Side-chain swaps in a minibinder against a Fusobacterium GIY-YIG domain-containing protein

The target is a GIY-YIG domain-containing protein from Fusobacterium.

Target sequence: MKYYVYFLRCEDDSIYIGISRNVEKRFQEHLEKKGAKYTKSHPVTKILFSMACESKSEALKLEYFFKSWTKKQKEKFLQKASEEWGRSLYQRKKWEAKEERKKYKKRIDRFSIL

Starting binder sequence: QELLYEMRLSVAAYYFFRHVLEEEAGGDLSEEDRRAVEEFRRRLRRYLERVARENGFEIDFEGMTPIEMFLELARRLQ

Co-folded model of the target and the binder:
Amino acid sequence: MKYYVYFLRCEDDSIYIGISRNVEKRFQEHLEKKGAKYTKSHPVTKILFSMACESKSEALKLEYFFKSWTKKQKEKFLQKASEEWGRSLYQRKKWEAKEERKKYKKRIDRFSIL
Amino acid sequence: QELLYEMRLSVAAYYFFRHVLEEEAGGDLSEEDRRAVEEFRRRLRRYLERVARENGFEIDFEGMTPIEMFLELARRLQ
């Protein structure tokens, strides 16, 4: 079972960082003010980001690593992940899906009765 | 300052890259994707080694994770 490091948006526009094996369940706990001391006084609004880790130890190190960043640095990372880096990786996936459809269509054509 | 920030972003980019490939695969990486993650890690190590040399340090990063490489270099730049 993998651990995730995750970022939450709070109502005051701050960012909370934590780790969990189930980010959606943990987010619900934060919404119910059962999560962490910080999020009890800073209501959460949405999950901004989550990322799988290979171990709990790695998740803790990544949590510490990201917590040492300024808010501006965290915001810029989130923007790069969603726009710049995500678009590059997403284009690779779109290329692969396009090639798969092309191959599938060719197979169907061989079975065409029309 | 800006250097430290760029180093942080570079390390974060590695973990994000690996994460996206793992999510697309639904778990285990293909051999091709595993090699891509290793190539990214190797390029990141070379970048941090270059930053170290440009600041007067020769650091052996062997056996270190990307976070560990960053922490060691950041400690020396302080």

Every structure here is a prediction, and every statement about binding comes from computation rather than measurement.

The first step swaps Y5S and R8K in the binder's first helix, and predicted affinity is higher. Y5 rests against target Q73 and K76, whereas the small serine only grazes Q73. K8 keeps the arginine's packing on target F65 and W69 and adds a hydrogen bond to Q73, while binder L9 now reaches target K76. Lysine seems to suit the site by laying its carbon chain along the aromatic rings and offering a polar tip, although the two swaps cannot be judged separately. This design becomes the parent, the running best on which later swaps are made and against which they are compared.

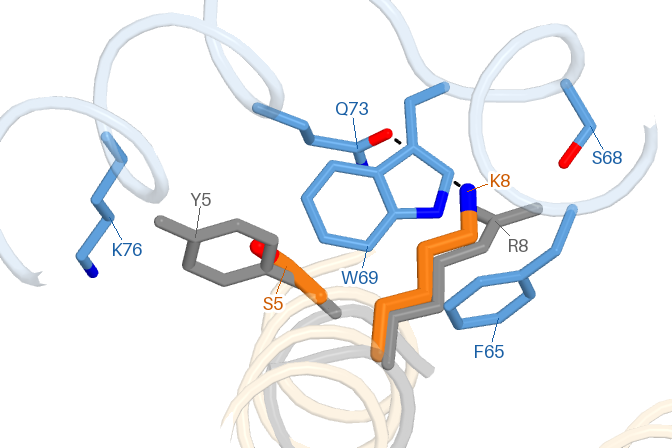
R8K and Y5S near target F65, S68, W69, Q73 and K76, with old side chains in gray, new ones in orange and target residues in blue. Each close-up shows one of several predicted models, with close polar atoms joined by dashes; the text follows the consensus of the predictions, so the two can differ.

Step 2, E24A with F70Y, gives a predicted gain. A24 gives up the glutamate's salt bridge to target R92 and lightly touches target Y104. In the third helix, Y70 lies on target F65 just as the phenylalanine does. Binder R43 also gains packing on target L114, but these contacts offer no clear reason for the improvement. Both swaps are carried forward.

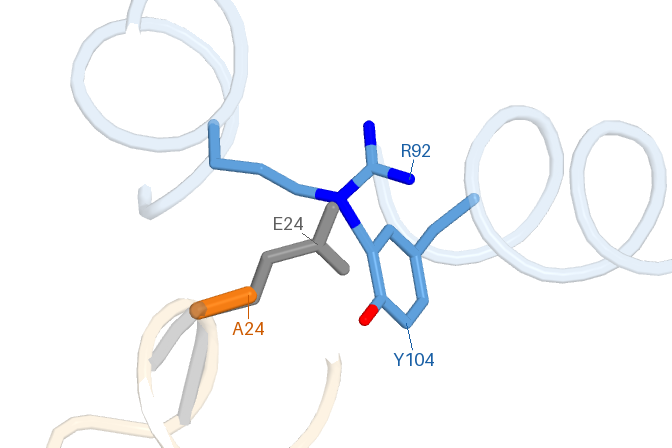
E24A with target R92 and Y104, the old binder laid onto the new pose.

Step 3 combines K8A, D33Y and F40Y, and computed binding goes down sharply. A8 still meets target F65 but loses W69 and the hydrogen bond to Q73. Y33 packs on target Y104, while Y40 trades firm contact with target F111 and L114 for a faint touch on S112 and I113. The binder shifts, and its L9 and V11 lose packing in the same region as position 8. Removing the long lysine plausibly weakens this patch, though the swap is not isolated. The parent stays.

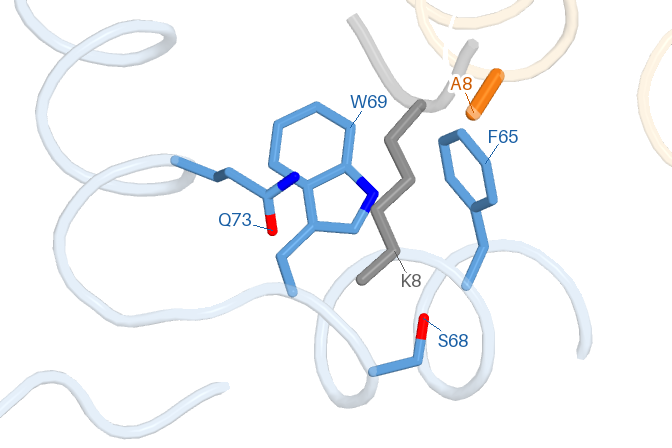
K8A beside target F65, S68, W69 and Q73.

With S5Q and E32D in step 4, predicted affinity is about the same. Q5 only brushes target Q73 and K76. D32 forms a salt bridge to target R101 where E32 has no steady partner, and binder R43 loses target L114. The added charge pair brings no net benefit, and neither swap is kept.

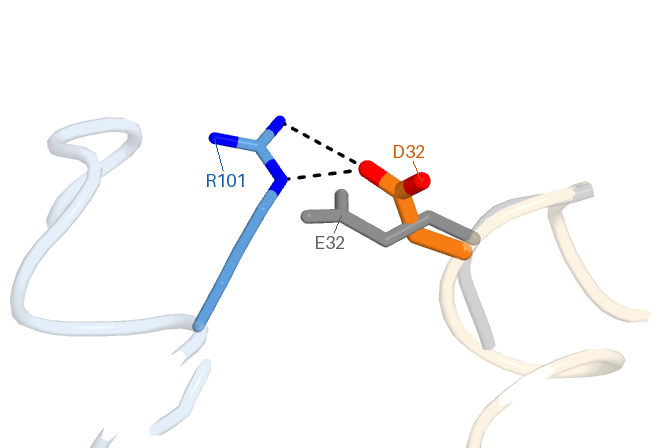
E32D and target R101, with the old binder superimposed on the new pose.

Step 5 makes A12I, F17L and L21I, for a large predicted loss. A12 sits among target F66, W69 and F77, and isoleucine extends these contacts to F65 and F111. L17 keeps target I108 but exchanges F111 for Y104, which position 21 touches with either side chain. The pose moves, costing binder K8 its hydrogen bond and binder L9 its packing on target W69 and K76. One reading is that a branched residue at 12 crowds a space that alanine already fills. The swaps are dropped.

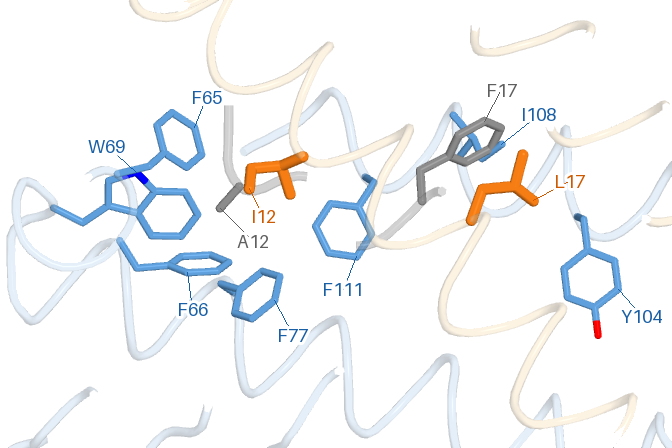
A12I and F17L among target F65, F66, W69, F77, Y104, I108 and F111.

Step 6 pairs E32T with F40Y and ranks level with the parent, which is retained. Position 32 has no steady contact before or after. Y40 loosens the phenylalanine's hold on target F111 and L114, only skimming F111 and I113. Elsewhere, the backbone of binder G27 gains a hydrogen bond to target K2, and binder R43 leaves L114. Since F40Y is tolerated here, the loss in step 3 more likely involves K8A or D33Y.

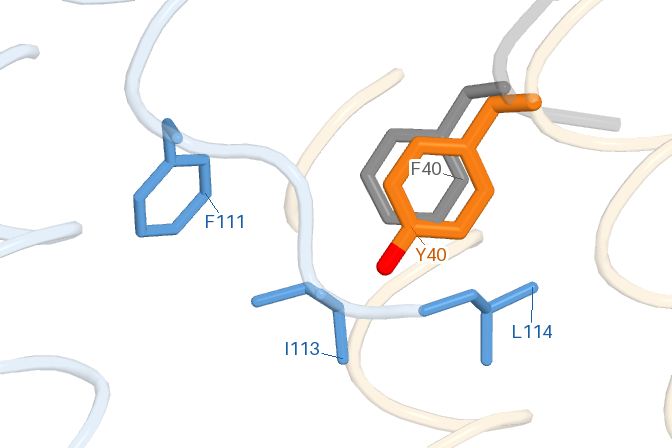
F40Y next to target F111, I113 and L114.

Step 7 introduces S5D, F16L and V20N, and the design ranks better. D5 turns a faint contact with target Q73 into a hydrogen bond. L16 keeps target F49 and A81 and takes up K80 in place of W85. V20 has no steady contact, but N20 hydrogen-bonds to target E84 and packs on Y104. The pose shifts so that binder Y15 bonds to target E58, binder H19 meets target F49 and binder E68 packs on target K61. Binder K8 loses its bond to Q73, and binder L9 leaves W69 and K76. Short polar side chains with partners in reach may account for the gain, as may the fit of the smaller leucine. All three swaps enter the new parent.

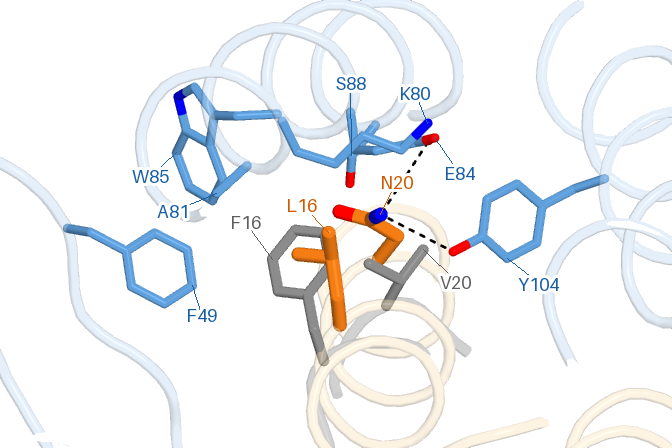
F16L and V20N with target F49, K80, A81, E84, W85, S88 and Y104.

L9F and F40L, in step 8, leave computed binding essentially unchanged. L9 by now only grazes target L114, and the larger F9 packs on target W69, Q73 and K76. As the pose shifts, position 40 moves from target F111 to I108, and binder A24 meets target R92. The extra packing does not improve the ranking, so the parent stands.

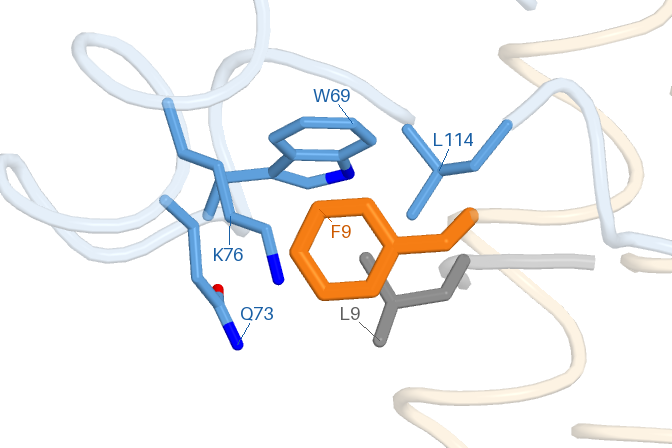
L9F with target W69, Q73, K76 and L114.

Step 9 tries R18Q and Y70W, and predicted affinity is lower. R18 forms salt bridges with target E54 and E58, packs on E54 and hydrogen-bonds to the backbone of target A52. The shorter, neutral glutamine retains only a slight touch on E54 in a shifted pose. W70 still lies on target F65, which makes the loss of a positive charge at this acidic patch the likelier cause. Neither swap is adopted.

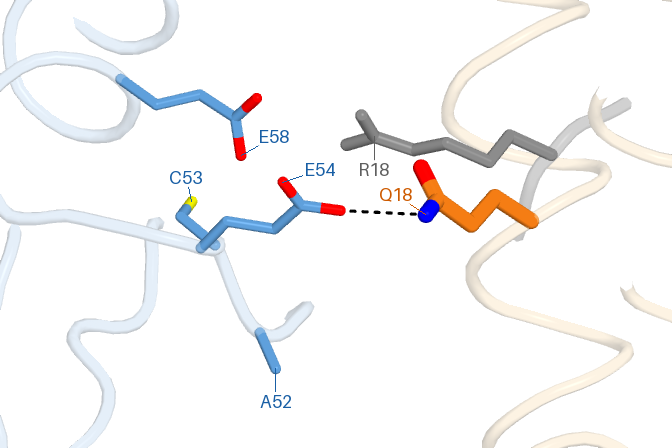
R18Q beside target A52, C53, E54 and E58.

In step 10, E6N, A24H and I67M rank far worse and are discarded. Position 6 has no steady partner in either form. H24 packs on target W85, whereas A24 just brushes target R101. M67 keeps the isoleucine's contacts with target K61, L62 and F65, but the binder shifts and its Y15 loses the hydrogen bond to target E58. Added bulk at 24 or the changed shape at 67 could be disturbing the fit, and the contacts do not say which.

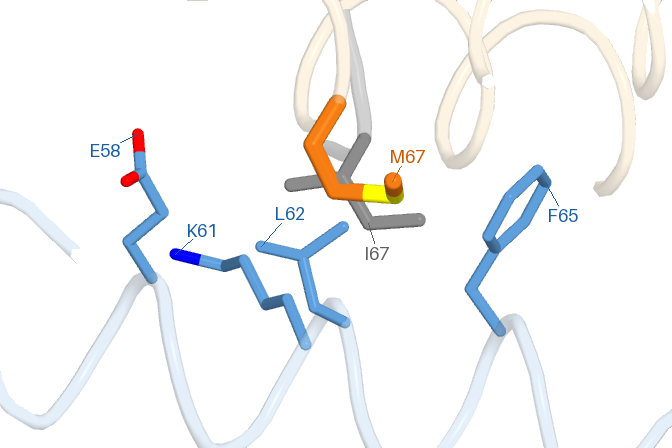
I67M against target E58, K61, L62 and F65.

Step 11 makes F40M and R50L, with no clear predicted change. F40 packs on target F111 and R50 grazes target I113, while neither replacement holds a steady contact in the shifted pose. These second-helix contacts with the target's C-terminal end appear dispensable. The parent is unchanged.

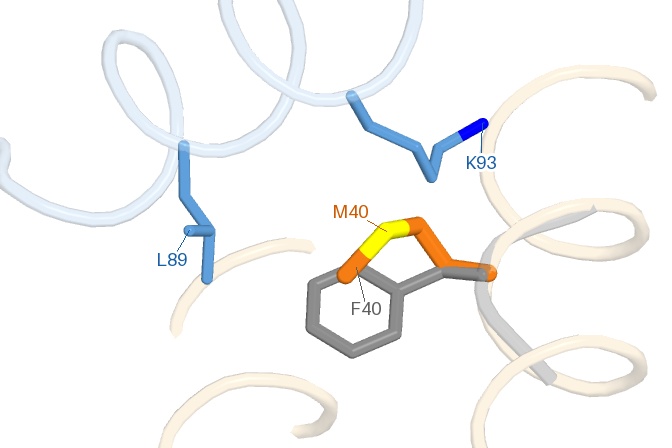
F40M with target L89 and K93, the old binder overlaid on the new pose.

A large predicted loss follows K8I and Y15V in step 12. The binder adopts a different pose, with I8 on target F66 and F77 instead of F65 and W69. Y15 spans target M51, E58 and L62 and hydrogen-bonds to E58, but V15 reaches only M51 and A52. Both replacements are shorter and purely hydrophobic, and probably cannot hold the helix where the longer side chains do. Both are rejected.

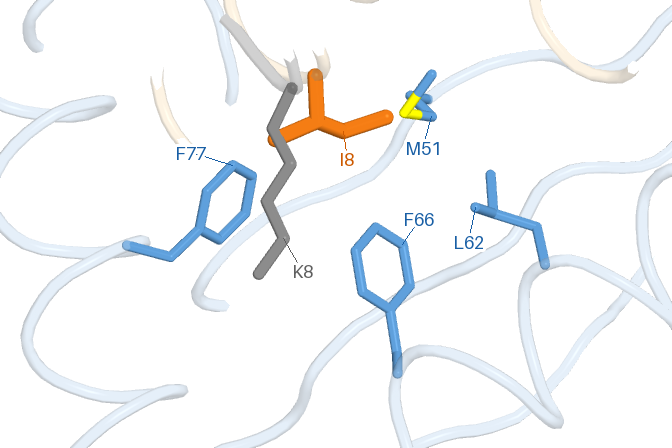
K8I with target M51, L62, F66 and F77, the old binder laid onto the new pose.

Step 13, S10V with E23D, ranks about the same as the parent. V10 packs on target F111, where serine only skims target S112, I113 and L114. The shorter D23 loses most of the glutamate's contact with target W85, and binder D33 gains a salt bridge to target R92. These small changes may offset one another or simply matter little, and the swaps are not kept.

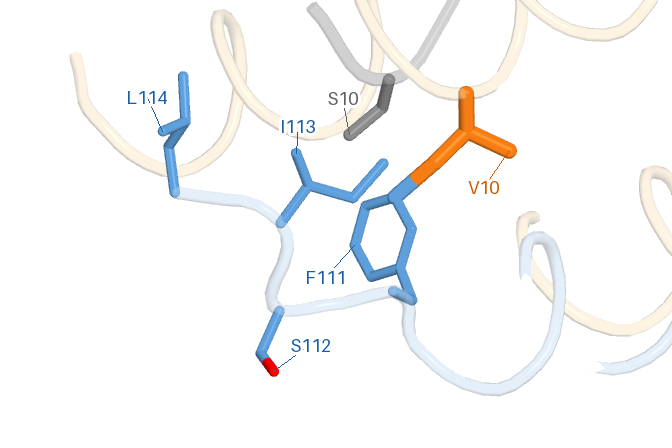
S10V near target F111, S112, I113 and L114.

For A12F and R18E in step 14, predicted affinity is far lower. The model cannot place this binder reliably, so any explanation rests on the parent's contacts. A phenyl ring at 12 may not fit where alanine meets target W69 and F77, and glutamate at 18 would face the like charges of target E54 and E58. Either could be enough, and the parent remains.

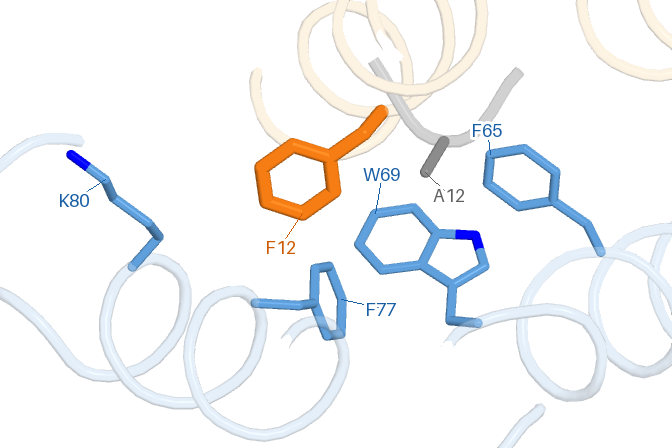
A12F with target F65, W69, F77 and K80.

Step 15 swaps D28N and F40S, and computed binding holds steady. Position 28 lies in a loop and has no stable target contact with either residue. S40 loses the packing on target F111 as the pose shifts. Tolerance of even serine reinforces the view that position 40 contributes little. Neither swap is carried forward.

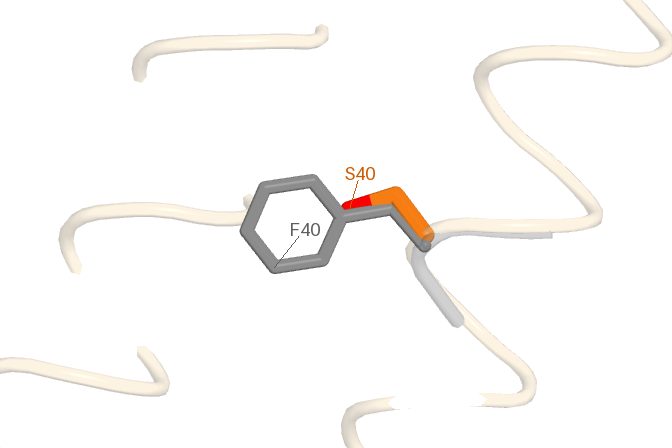
F40S, with the old binder laid onto the new pose and no target residue close enough to be drawn.

Step 16 joins R18N to I67L, and computed binding goes down steeply. N18 keeps none of the arginine's contacts with target A52, E54 and E58. L67 still packs on target K61, L62 and F65, but the pose shifts and binder Y15 loses both its packing and its hydrogen bond to E58. The result fits a need for arginine at 18, although position 67 also changes in step 10 and may share the blame. The swaps are set aside.

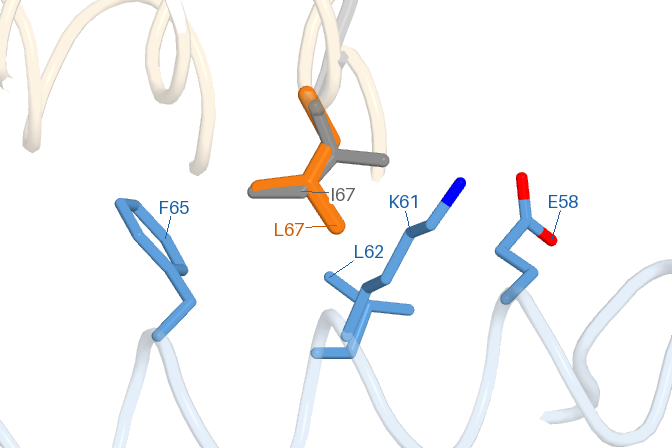
I67L against target E58, K61, L62 and F65.

Y47F and Y70F make little predicted difference in step 17. F47 loses the tyrosine's contact with target I113, F70 stays on target F65, and binder E68 loses its salt bridge to target K61. The hydroxyl at 70 thus seems unnecessary, which hints that the gain in step 2 owes more to E24A. The parent keeps both tyrosines.

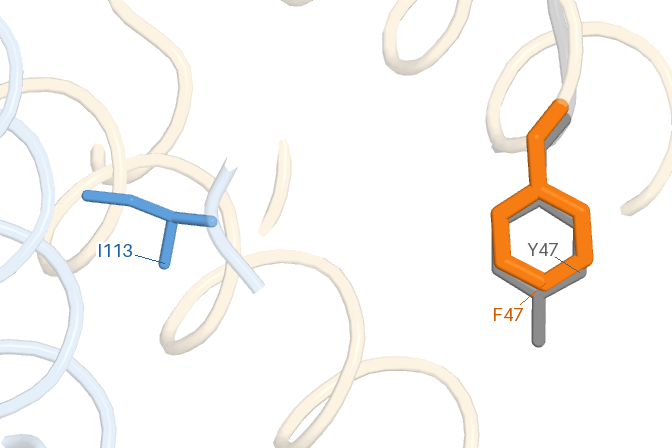
Y47F beside target I113.

Step 18 tries E6L and S10Y, and the ranking is effectively unchanged. The pose shifts, position 6 still has no steady partner, and Y10 loses even the serine's light touch on target S112, I113 and L114. Larger side chains here find nothing stable to pack against, and they are not retained.

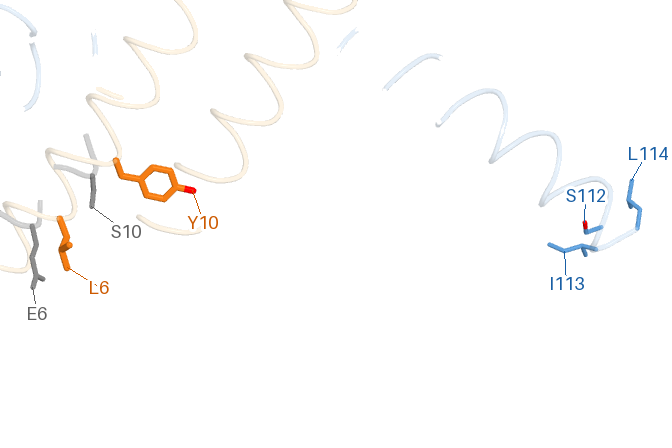
S10Y and E6L with target S112, I113 and L114.

Step 19 combines A13V, Y15R and L71M and ranks far worse. No dependable pose emerges, so the new contacts are unknown. In the parent, A13 grazes target F111 and L114, L71 packs on target K61 and Y64, and Y15 lies across target M51, E58 and L62. Arginine could in principle pair with E58, but it lacks the tyrosine's ring for the hydrophobic residues alongside. That reading agrees with step 12, though the other two swaps may contribute. None is kept.

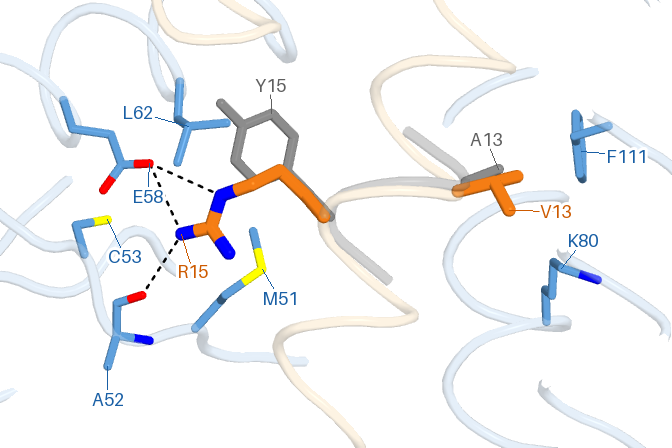
Y15R and A13V with target M51, A52, C53, E58, L62, K80 and F111.

The best design is the one from step 7, which carries Y5D, R8K, F16L, V20N, E24A and F70Y relative to the start. It ranks far better than the starting binder, and its interface is predicted with confidence.

Final binder sequence: QELLDEMKLSVAAYYLFRHNLEEAAGGDLSEEDRRAVEEFRRRLRRYLERVARENGFEIDFEGMTPIEMYLELARRLQ

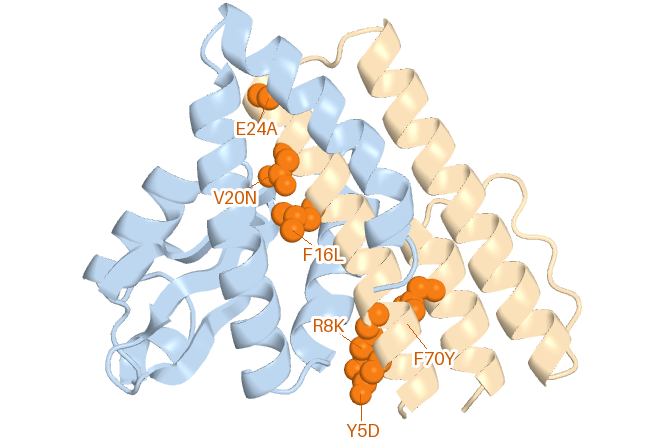
The whole final complex, with the target in pale blue, the binder in pale orange and the side chains that differ from the start as orange spheres.

Because swaps come in groups, the preferences at single positions are inferences. The predictions favor an interface carried mainly by the binder's first helix. Against the target's aromatic patch of F65, W69 and F77, they favor a long side chain such as lysine at 8 and a small alanine at 12, with V11 alongside. At target M51, L62, E54 and E58, they favor tyrosine at 15 for its ring and hydroxyl, and arginine at 18 for its reach and positive charge. The best design also places leucine at 16 against target F49 and A81, alanine at 24, and the short polar D5 and N20 within hydrogen-bonding reach of target Q73 and E84. The third helix covers target K61, L62, Y64 and F65 with I67, L71 and an aromatic residue at 70, where tyrosine and phenylalanine appear equivalent.

The predictions argue against enlarging binder position 12, shortening 8, replacing the tyrosine at 15, and removing or reversing the charge at 18. Replacing I67 also calls for caution. Binder positions 10, 32 and 40 accept varied side chains, and additional packing or salt bridges at the edge of the interface do not reliably raise predicted affinity.